Substitutions in a helical minibinder of bacterial D-ribose pyranase

The surface of D-ribose pyranase that the binder covers is largely hydrophobic. It is formed by the N-terminal strand-like stretch, two short runs of helix rich in leucine and alanine, and the loops beside them, with a valine near the C-terminus at one edge. The target is a bacterial enzyme that interconverts ring forms of D-ribose, and the binder is a minibinder of 94 residues.

Target sequence: MLKFQLLHPEILQVLGSSGHSSKILIADGNYPFATKRGPNSKLVFLNLSPGMLQVTDVLKALLAAVPVEAAAVMQPARTGPYALKQDPPVFAEFKKLLDDAGTGVKLDRIERFKFYDAASTPDVCLTIATGEQRIYANLLLTIGVVR
Starting binder sequence: QSPYPASFTPEQAEIALRLLRFLAREVGGEEGRRLERLEERLRRRHRRKQAAADGEPLFDAEETERFFRLMNAIDAGDPRQIERYLAFFERLLS

Modelled complex:
Amino acid sequence: MLKFQLLHPEILQVLGSSGHSSKILIADGNYPFATKRGPNSKLVFLNLSPGMLQVTDVLKALLAAVPVEAAAVMQPARTGPYALKQDPPVFAEFKKLLDDAGTGVKLDRIERFKFYDAASTPDVCLTIATGEQRIYANLLLTIGVVR
Amino acid sequence: QSPYPASFTPEQAEIALRLLRFLAREVGGEEGRRLERLEERLRRRHRRKQAAADGEPLFDAEETERFFRLMNAIDAGDPRQIERYLAFFERLLS
């Protein structure tokens, strides 16, 4: 059985030292880390194989560990050759997890290039790379202070 | 040398205990209940350590490493390693 490590020393260090309104990117398997990662973001790999770990697995653990104050996804194209008629199914899974945790947080939509900008700001303290294969599964979280 | 920190800050201890409780609920059954009881006992120890005049950490260096190893064993679903490190903490707290 392949292992992954939810209590990761580098994740714990970042989460335990993050200030109010720090941001975490949970990235799917297609996220361009070389060019779209912020200057302060520690990169941690939890991608053991294609399809493992999922962004939703990481989100469940983070919701248990830290307060989540905001959540954003990349808005799918509405026109052009890559337009989607319906939201990616993973968006409903994110919304359910946020609701089940009692956050009261709505899932914001950010245009693709603005999403890359938001995920690359100095406020992003942690980027977690996953093996997630579902489309549009990048999730940007704003976290609060752990007391 | 060790990939693990020598101790947890108060914030790191809180995060670690929240993750233990999360994993205990994912495990479920009698083993999950043992882990929940461990989390409760460790949380009481954390409060006592923080209330001490000097605000002592929840774990020393050996205990910190063994806590990471317990959590790794839970993630891996390795019952022999879970029992090994769970028994260590149960003895520590007895």

In the starting model, helix 1 of the binder lay across the target's helical surface. Its Ile15 packed against Leu12, Leu15, Val66 and Val146 of the target, Arg18 and Leu19 met the target's alanines, and Phe22 rested on Lys60, Ala61 and Ala64. Helix 3 of the binder placed Phe67, Phe68 and Met71 against the target's Leu7, and Phe68 also touched Pro9. The binder's N-terminal loop added Tyr4 on Pro9 and Phe8 on Leu12. Both the structures and the effects described here were computed, the effects from modelled interfaces, and none was measured by experiment. Each variant was compared with the best design so far.

The first substitution was E11R, in helix 1 of the binder. The E11R variant was likely to bind the target more avidly than the starting design, and it was carried forward. Glu11 had made only marginal contact with the target's Gly16 and Val146. Arg11 packed on both and its side chain hydrogen-bonded to the backbone of the target's Leu15 and Ser18. These new bonds probably outweighed the contacts lost nearby, where the binder's Glu14 and Ile15 left Val146 and Arg18 lost a hydrogen bond to the backbone of Ala65.

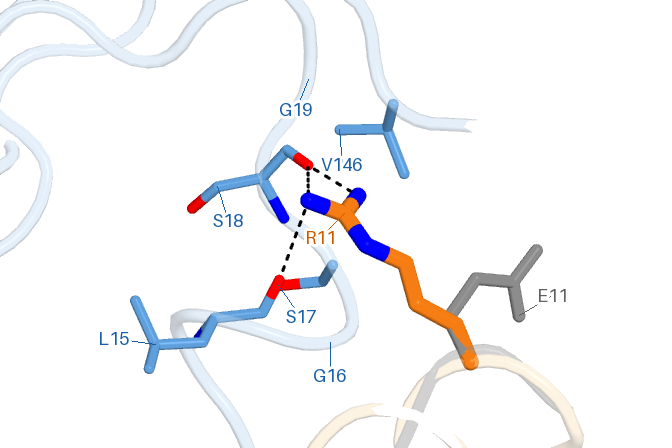
Close-up of E11R, with the old side chain in gray, the new one in orange, and target residues including Leu15, Gly16, Ser18 and Val146 in blue. Each close-up shows one of several predicted models, with close polar atoms joined by dashes; a bond that most other predictions lack is treated as absent in the text.

The next substitution was F22W, also in helix 1. Our model suggested that F22W hindered recognition of the target, so Phe22 was kept. Both aromatic side chains packed on the target's Lys60, Ala61 and Ala64, so the list of contacts does not explain the loss. The larger tryptophan may simply have fitted this patch less well.

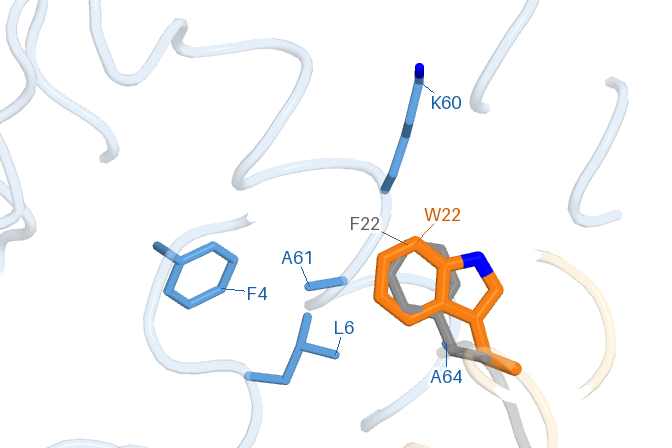
Close-up of F22W beside Phe4, Leu6, Lys60, Ala61 and Ala64 of the target.

I15S changed a residue in the middle of the helix 1 interface. With I15S, the predicted association with the target seemed to deteriorate greatly, and the substitution was not kept. Ile15 had packed on the target's Leu12 and Leu15, whereas Ser15 could not be placed with confidence. A small, polar side chain probably cannot replace the hydrophobic contact made by isoleucine.

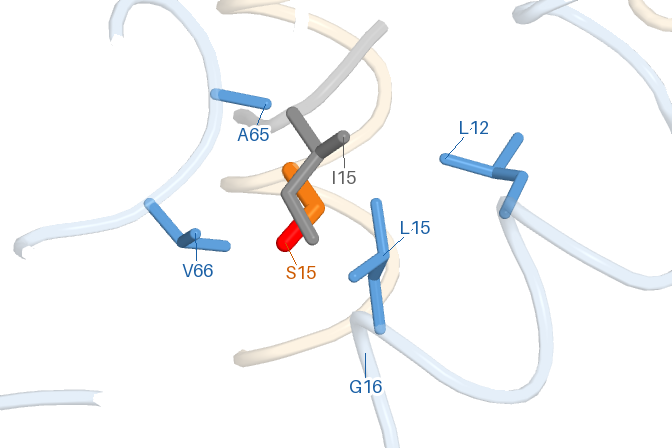
Close-up of I15S beside Leu12, Leu15, Gly16, Ala65 and Val66 of the target.

I15L tested another hydrophobic side chain at the same position. With I15L in place, the target was predicted to be engaged far worse than by the best design so far, and Ile15 remained. This was not for want of contacts: Leu15 of the binder kept Leu12 and Leu15 of the target and added Ala65, while the binder's Arg18 regained its hydrogen bond to the backbone of Ala65. Since leucine and isoleucine are equal in size, the site may be sensitive to the shape of the side chain.

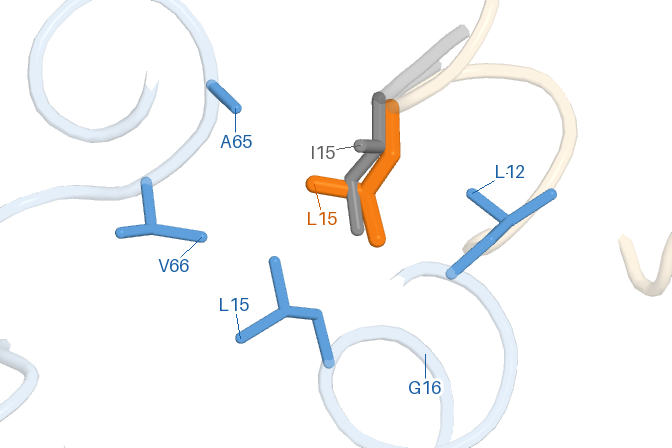
Close-up of I15L beside Leu12, Leu15, Gly16, Ala65 and Val66 of the target.

I15W placed a large aromatic residue there. Relative to the best design so far, I15W made the binder a much poorer predicted binder of the target, and it was set aside. The contacts of Ile15 with the target's Leu12 and Leu15 had no reliable counterpart, because the model did not settle on a position for Trp15. The bulk of tryptophan was probably too great for the space that isoleucine had filled.

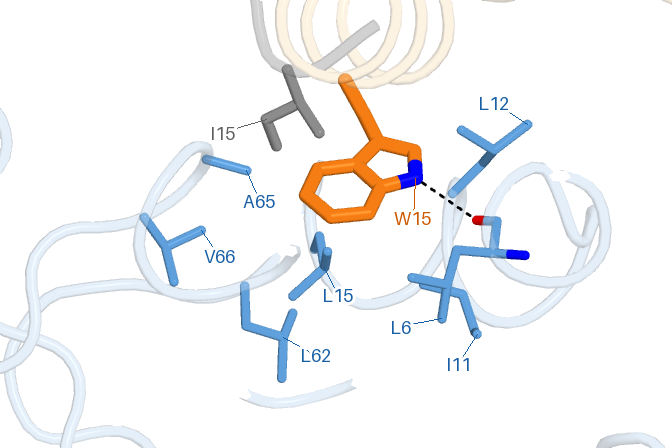
Close-up of I15W beside target residues including Leu12, Leu15, Leu62, Ala65 and Val66.

E26A lay further along helix 1. Swapped into the best design so far, the E26A change was predicted to impair binding to the target, and Glu26 was retained. Neither Glu26 nor Ala26 touched the target steadily, and the binder's Phe68 even gained a contact with the target's Leu12. The contacts therefore leave this result unexplained.

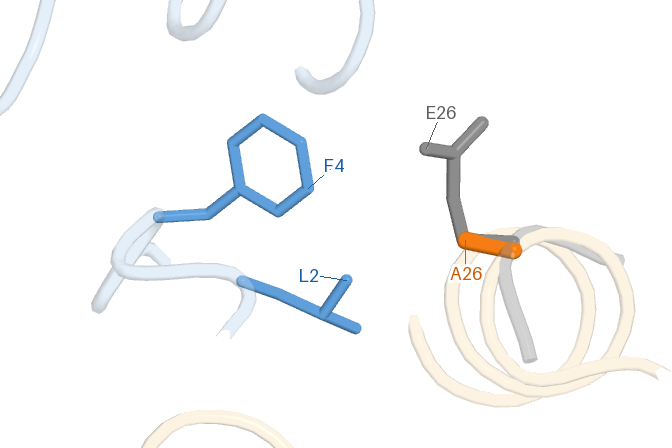
Close-up of E26A beside Leu2 and Phe4 of the target.

R18I replaced a charged residue of helix 1 with a hydrophobic one. The R18I variant was likely to bind the target far less avidly than the best design so far, and Arg18 stayed. Arg18 had packed on the target's Ala65, but Ile18 had no dependable position in the model. The shorter isoleucine probably could not take over the role of the long arginine side chain.

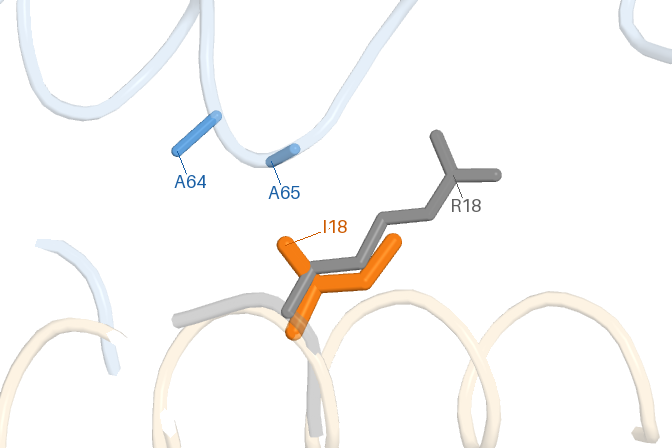
Close-up of R18I beside Ala64 and Ala65 of the target.

N72D turned to helix 3 of the binder. Our model suggested that N72D did not appreciably affect recognition of the target, and the best design so far was left unchanged. Asn72 had packed on the target's Leu2, a contact that Asp72 did not keep steadily. Elsewhere the binder's Ala16 reached Leu12, Leu23 reached Lys3, and Arg18 hydrogen-bonded to the backbone of Ala65. These gains may have offset the lost contact.

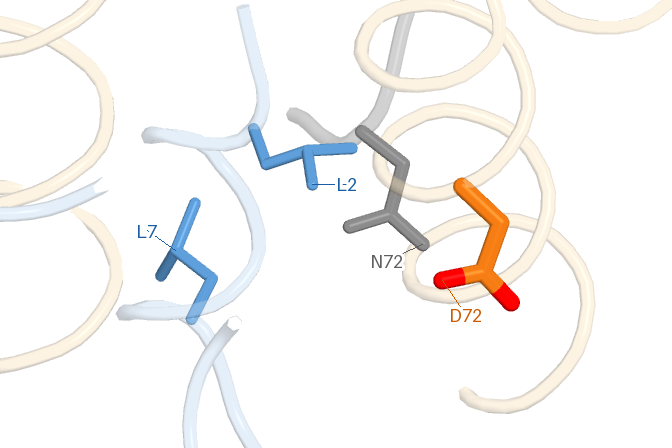
Close-up of N72D beside Leu2 and Leu7 of the target.

E26R returned to helix 1 and reversed the charge at position 26. With E26R, the predicted association with the target seemed to deteriorate, and Glu26 was again retained. Glu26 had made no steady contact, whereas Arg26 packed on the target's Leu2. It also brought a positive charge close to the target's Lys60, and repulsion between the two may have cost more than the new contact gave.

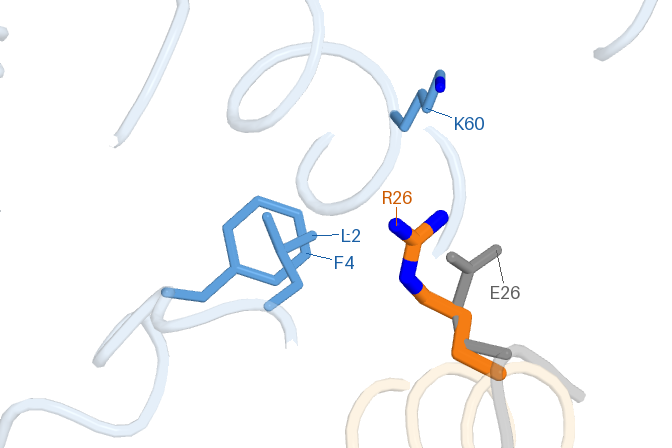
Close-up of E26R beside Leu2, Phe4 and Lys60 of the target.

D75Q was made near the end of helix 3. With D75Q in place, the target was predicted to be engaged better than by the best design so far, and the substitution was carried forward alongside E11R. Asp75 had only packed on the target's Leu2. Gln75 packed on Gln5 and Leu6 instead, and its side chain hydrogen-bonded to the backbone of Phe4 and Leu6. The longer, uncharged side chain probably suited this stretch of exposed backbone better.

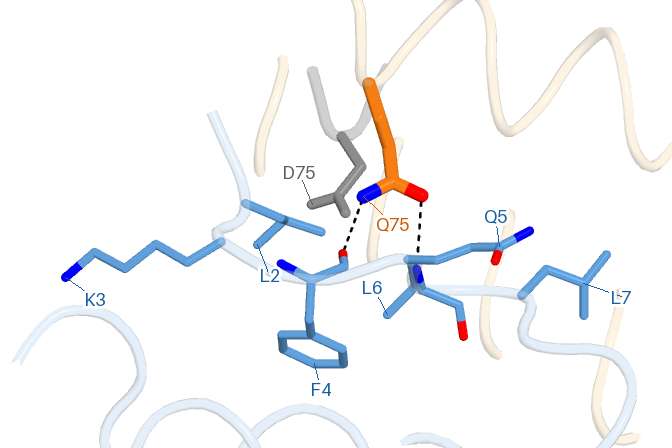
Close-up of D75Q beside target residues including Leu2, Phe4, Gln5 and Leu6.

F22R revisited the aromatic position in helix 1. Relative to the best design so far, F22R made the binder a much poorer predicted binder of the target, and Phe22 was kept. By this stage Phe22 packed on the target's Leu2 and Leu6 as well as Lys60, Ala61 and Ala64. Arg22 could not be placed reliably, and a positive charge is probably unwelcome in a hydrophobic patch bordered by a lysine.

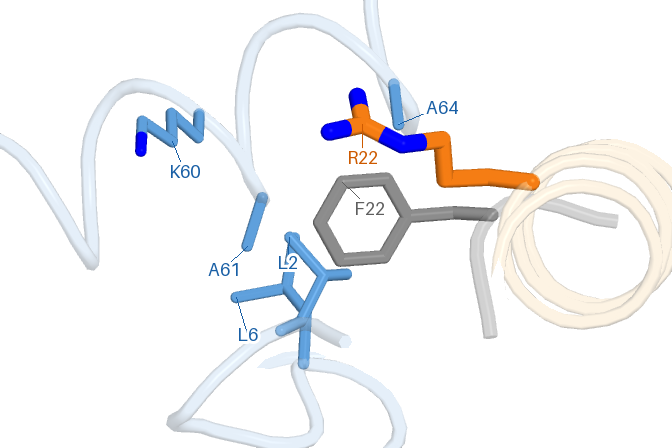
Close-up of F22R beside Leu2, Leu6, Lys60, Ala61 and Ala64 of the target.

I15V shortened the side chain at position 15 while keeping its branching next to the backbone. Swapped into the best design so far, the I15V change was predicted to impair binding to the target, and Ile15 remained. Val15 still packed on the target's Leu12 and Leu15 but lost Val66. The smaller side chain probably filled the site less completely, although the predicted loss was milder than with serine, leucine or tryptophan.

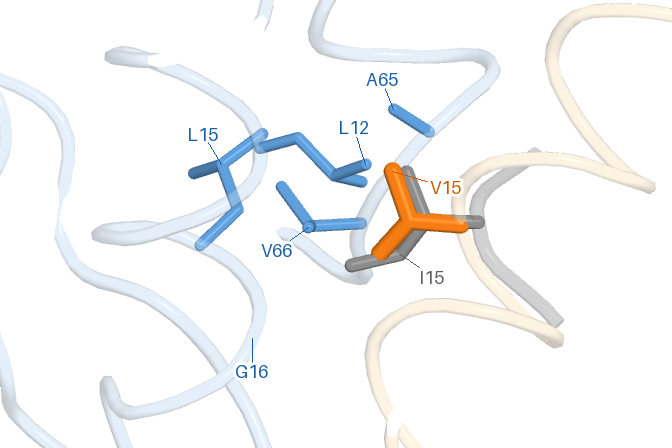
Close-up of I15V beside Leu12, Leu15, Gly16, Ala65 and Val66 of the target.

M71F exchanged one hydrophobic residue for another in helix 3. The M71F variant was likely to bind the target more avidly than the best design so far, and it joined E11R and D75Q. Met71 had packed on the target's Leu7 alone, while Phe71 packed on both Leu6 and Leu7. This broader aromatic contact may have compensated for losses nearby: Leu19 of the binder left Leu7, Phe22 left Leu2, and Asn72 gave up a hydrogen bond to Gln5.

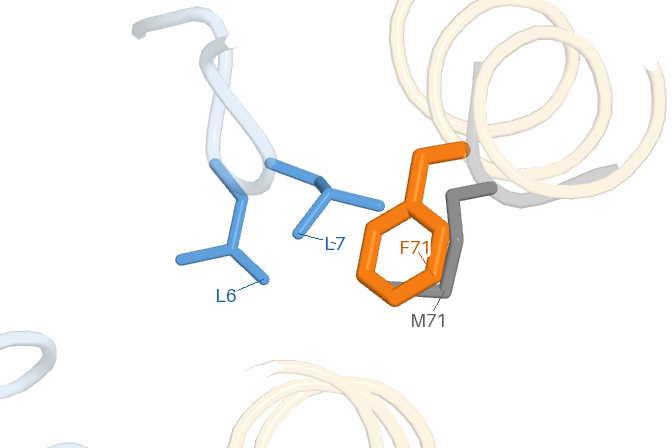
Close-up of M71F beside Leu6 and Leu7 of the target.

Q12E introduced a negative charge in helix 1. Our model suggested that Q12E left recognition of the target much as it was, and Gln12 was kept. Both side chains packed on the target's Leu12. The binder's Gln75 gained a hydrogen bond to the backbone of Leu6, while Arg11 lost one to the backbone of Leu15, an exchange that may explain the small net effect.

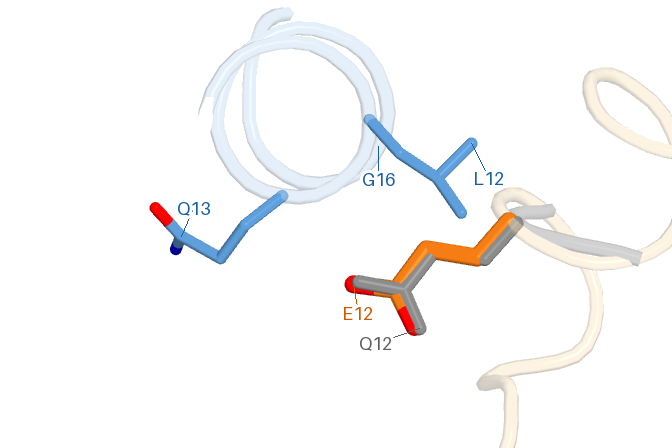
Close-up of Q12E beside Leu12, Gln13 and Gly16 of the target.

I74G removed a side chain from helix 3. With I74G, the predicted association with the target seemed to deteriorate greatly, and Ile74 was retained. Ile74 had made only slight contact with the target's Met1, and Gly74 made none, so direct contact is unlikely to account for the loss. The binder shifted on the target, and Tyr4 lost Pro9, Gln12 exchanged Leu12 for Gln13, and Leu19 lost Leu6. Glycine makes helices more flexible, which may have disturbed the placement of helix 3.

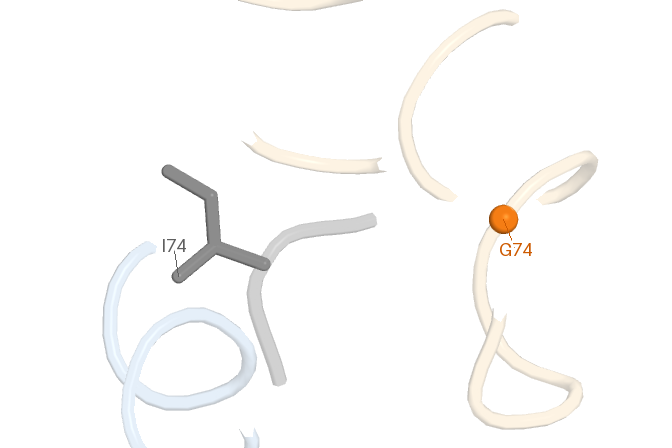
Close-up of I74G, with the old binder laid onto the new pose and no target residue near enough to be drawn.

The best design overall therefore combined E11R, D75Q and M71F, and it was predicted to bind far better than the starting design.

Final binder sequence: QSPYPASFTPRQAEIALRLLRFLAREVGGEEGRRLERLEERLRRRHRRKQAAADGEPLFDAEETERFFRLFNAIQAGDPRQIERYLAFFERLLS

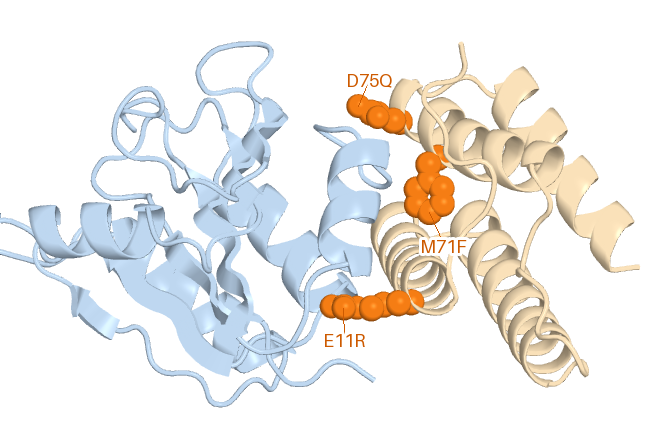
The whole final complex, with the target in pale blue, the binder in pale orange, and the side chains that differ from the start as orange spheres.

Taken together, the predictions favor a binder that sets a hydrophobic face against this target and adds polar side chains where the target's backbone can be reached. Position 15 of the binder, against Leu12, Leu15 and Val66 of the target, calls for isoleucine: valine was predicted to be worse, and serine, leucine and tryptophan far worse. Position 22, over Lys60, Ala61 and Ala64, favors phenylalanine; tryptophan was less suitable, and arginine should be avoided. Phenylalanine at position 71 suits the target's Leu6 and Leu7 better than methionine does.

Among the polar positions, arginine at 11 and glutamine at 75 were each favored, probably because their side chains hydrogen-bond to the target's backbone. Arg18 should not be exchanged for isoleucine. Glu26 is best left in place, although only the arginine variant offers a likely reason, namely its closeness to Lys60. Positions 12 and 72 tolerated the acidic residues tried there. Finally, glycine at position 74 is to be avoided, a reminder that a residue with little contact of its own can still matter to how the binder sits.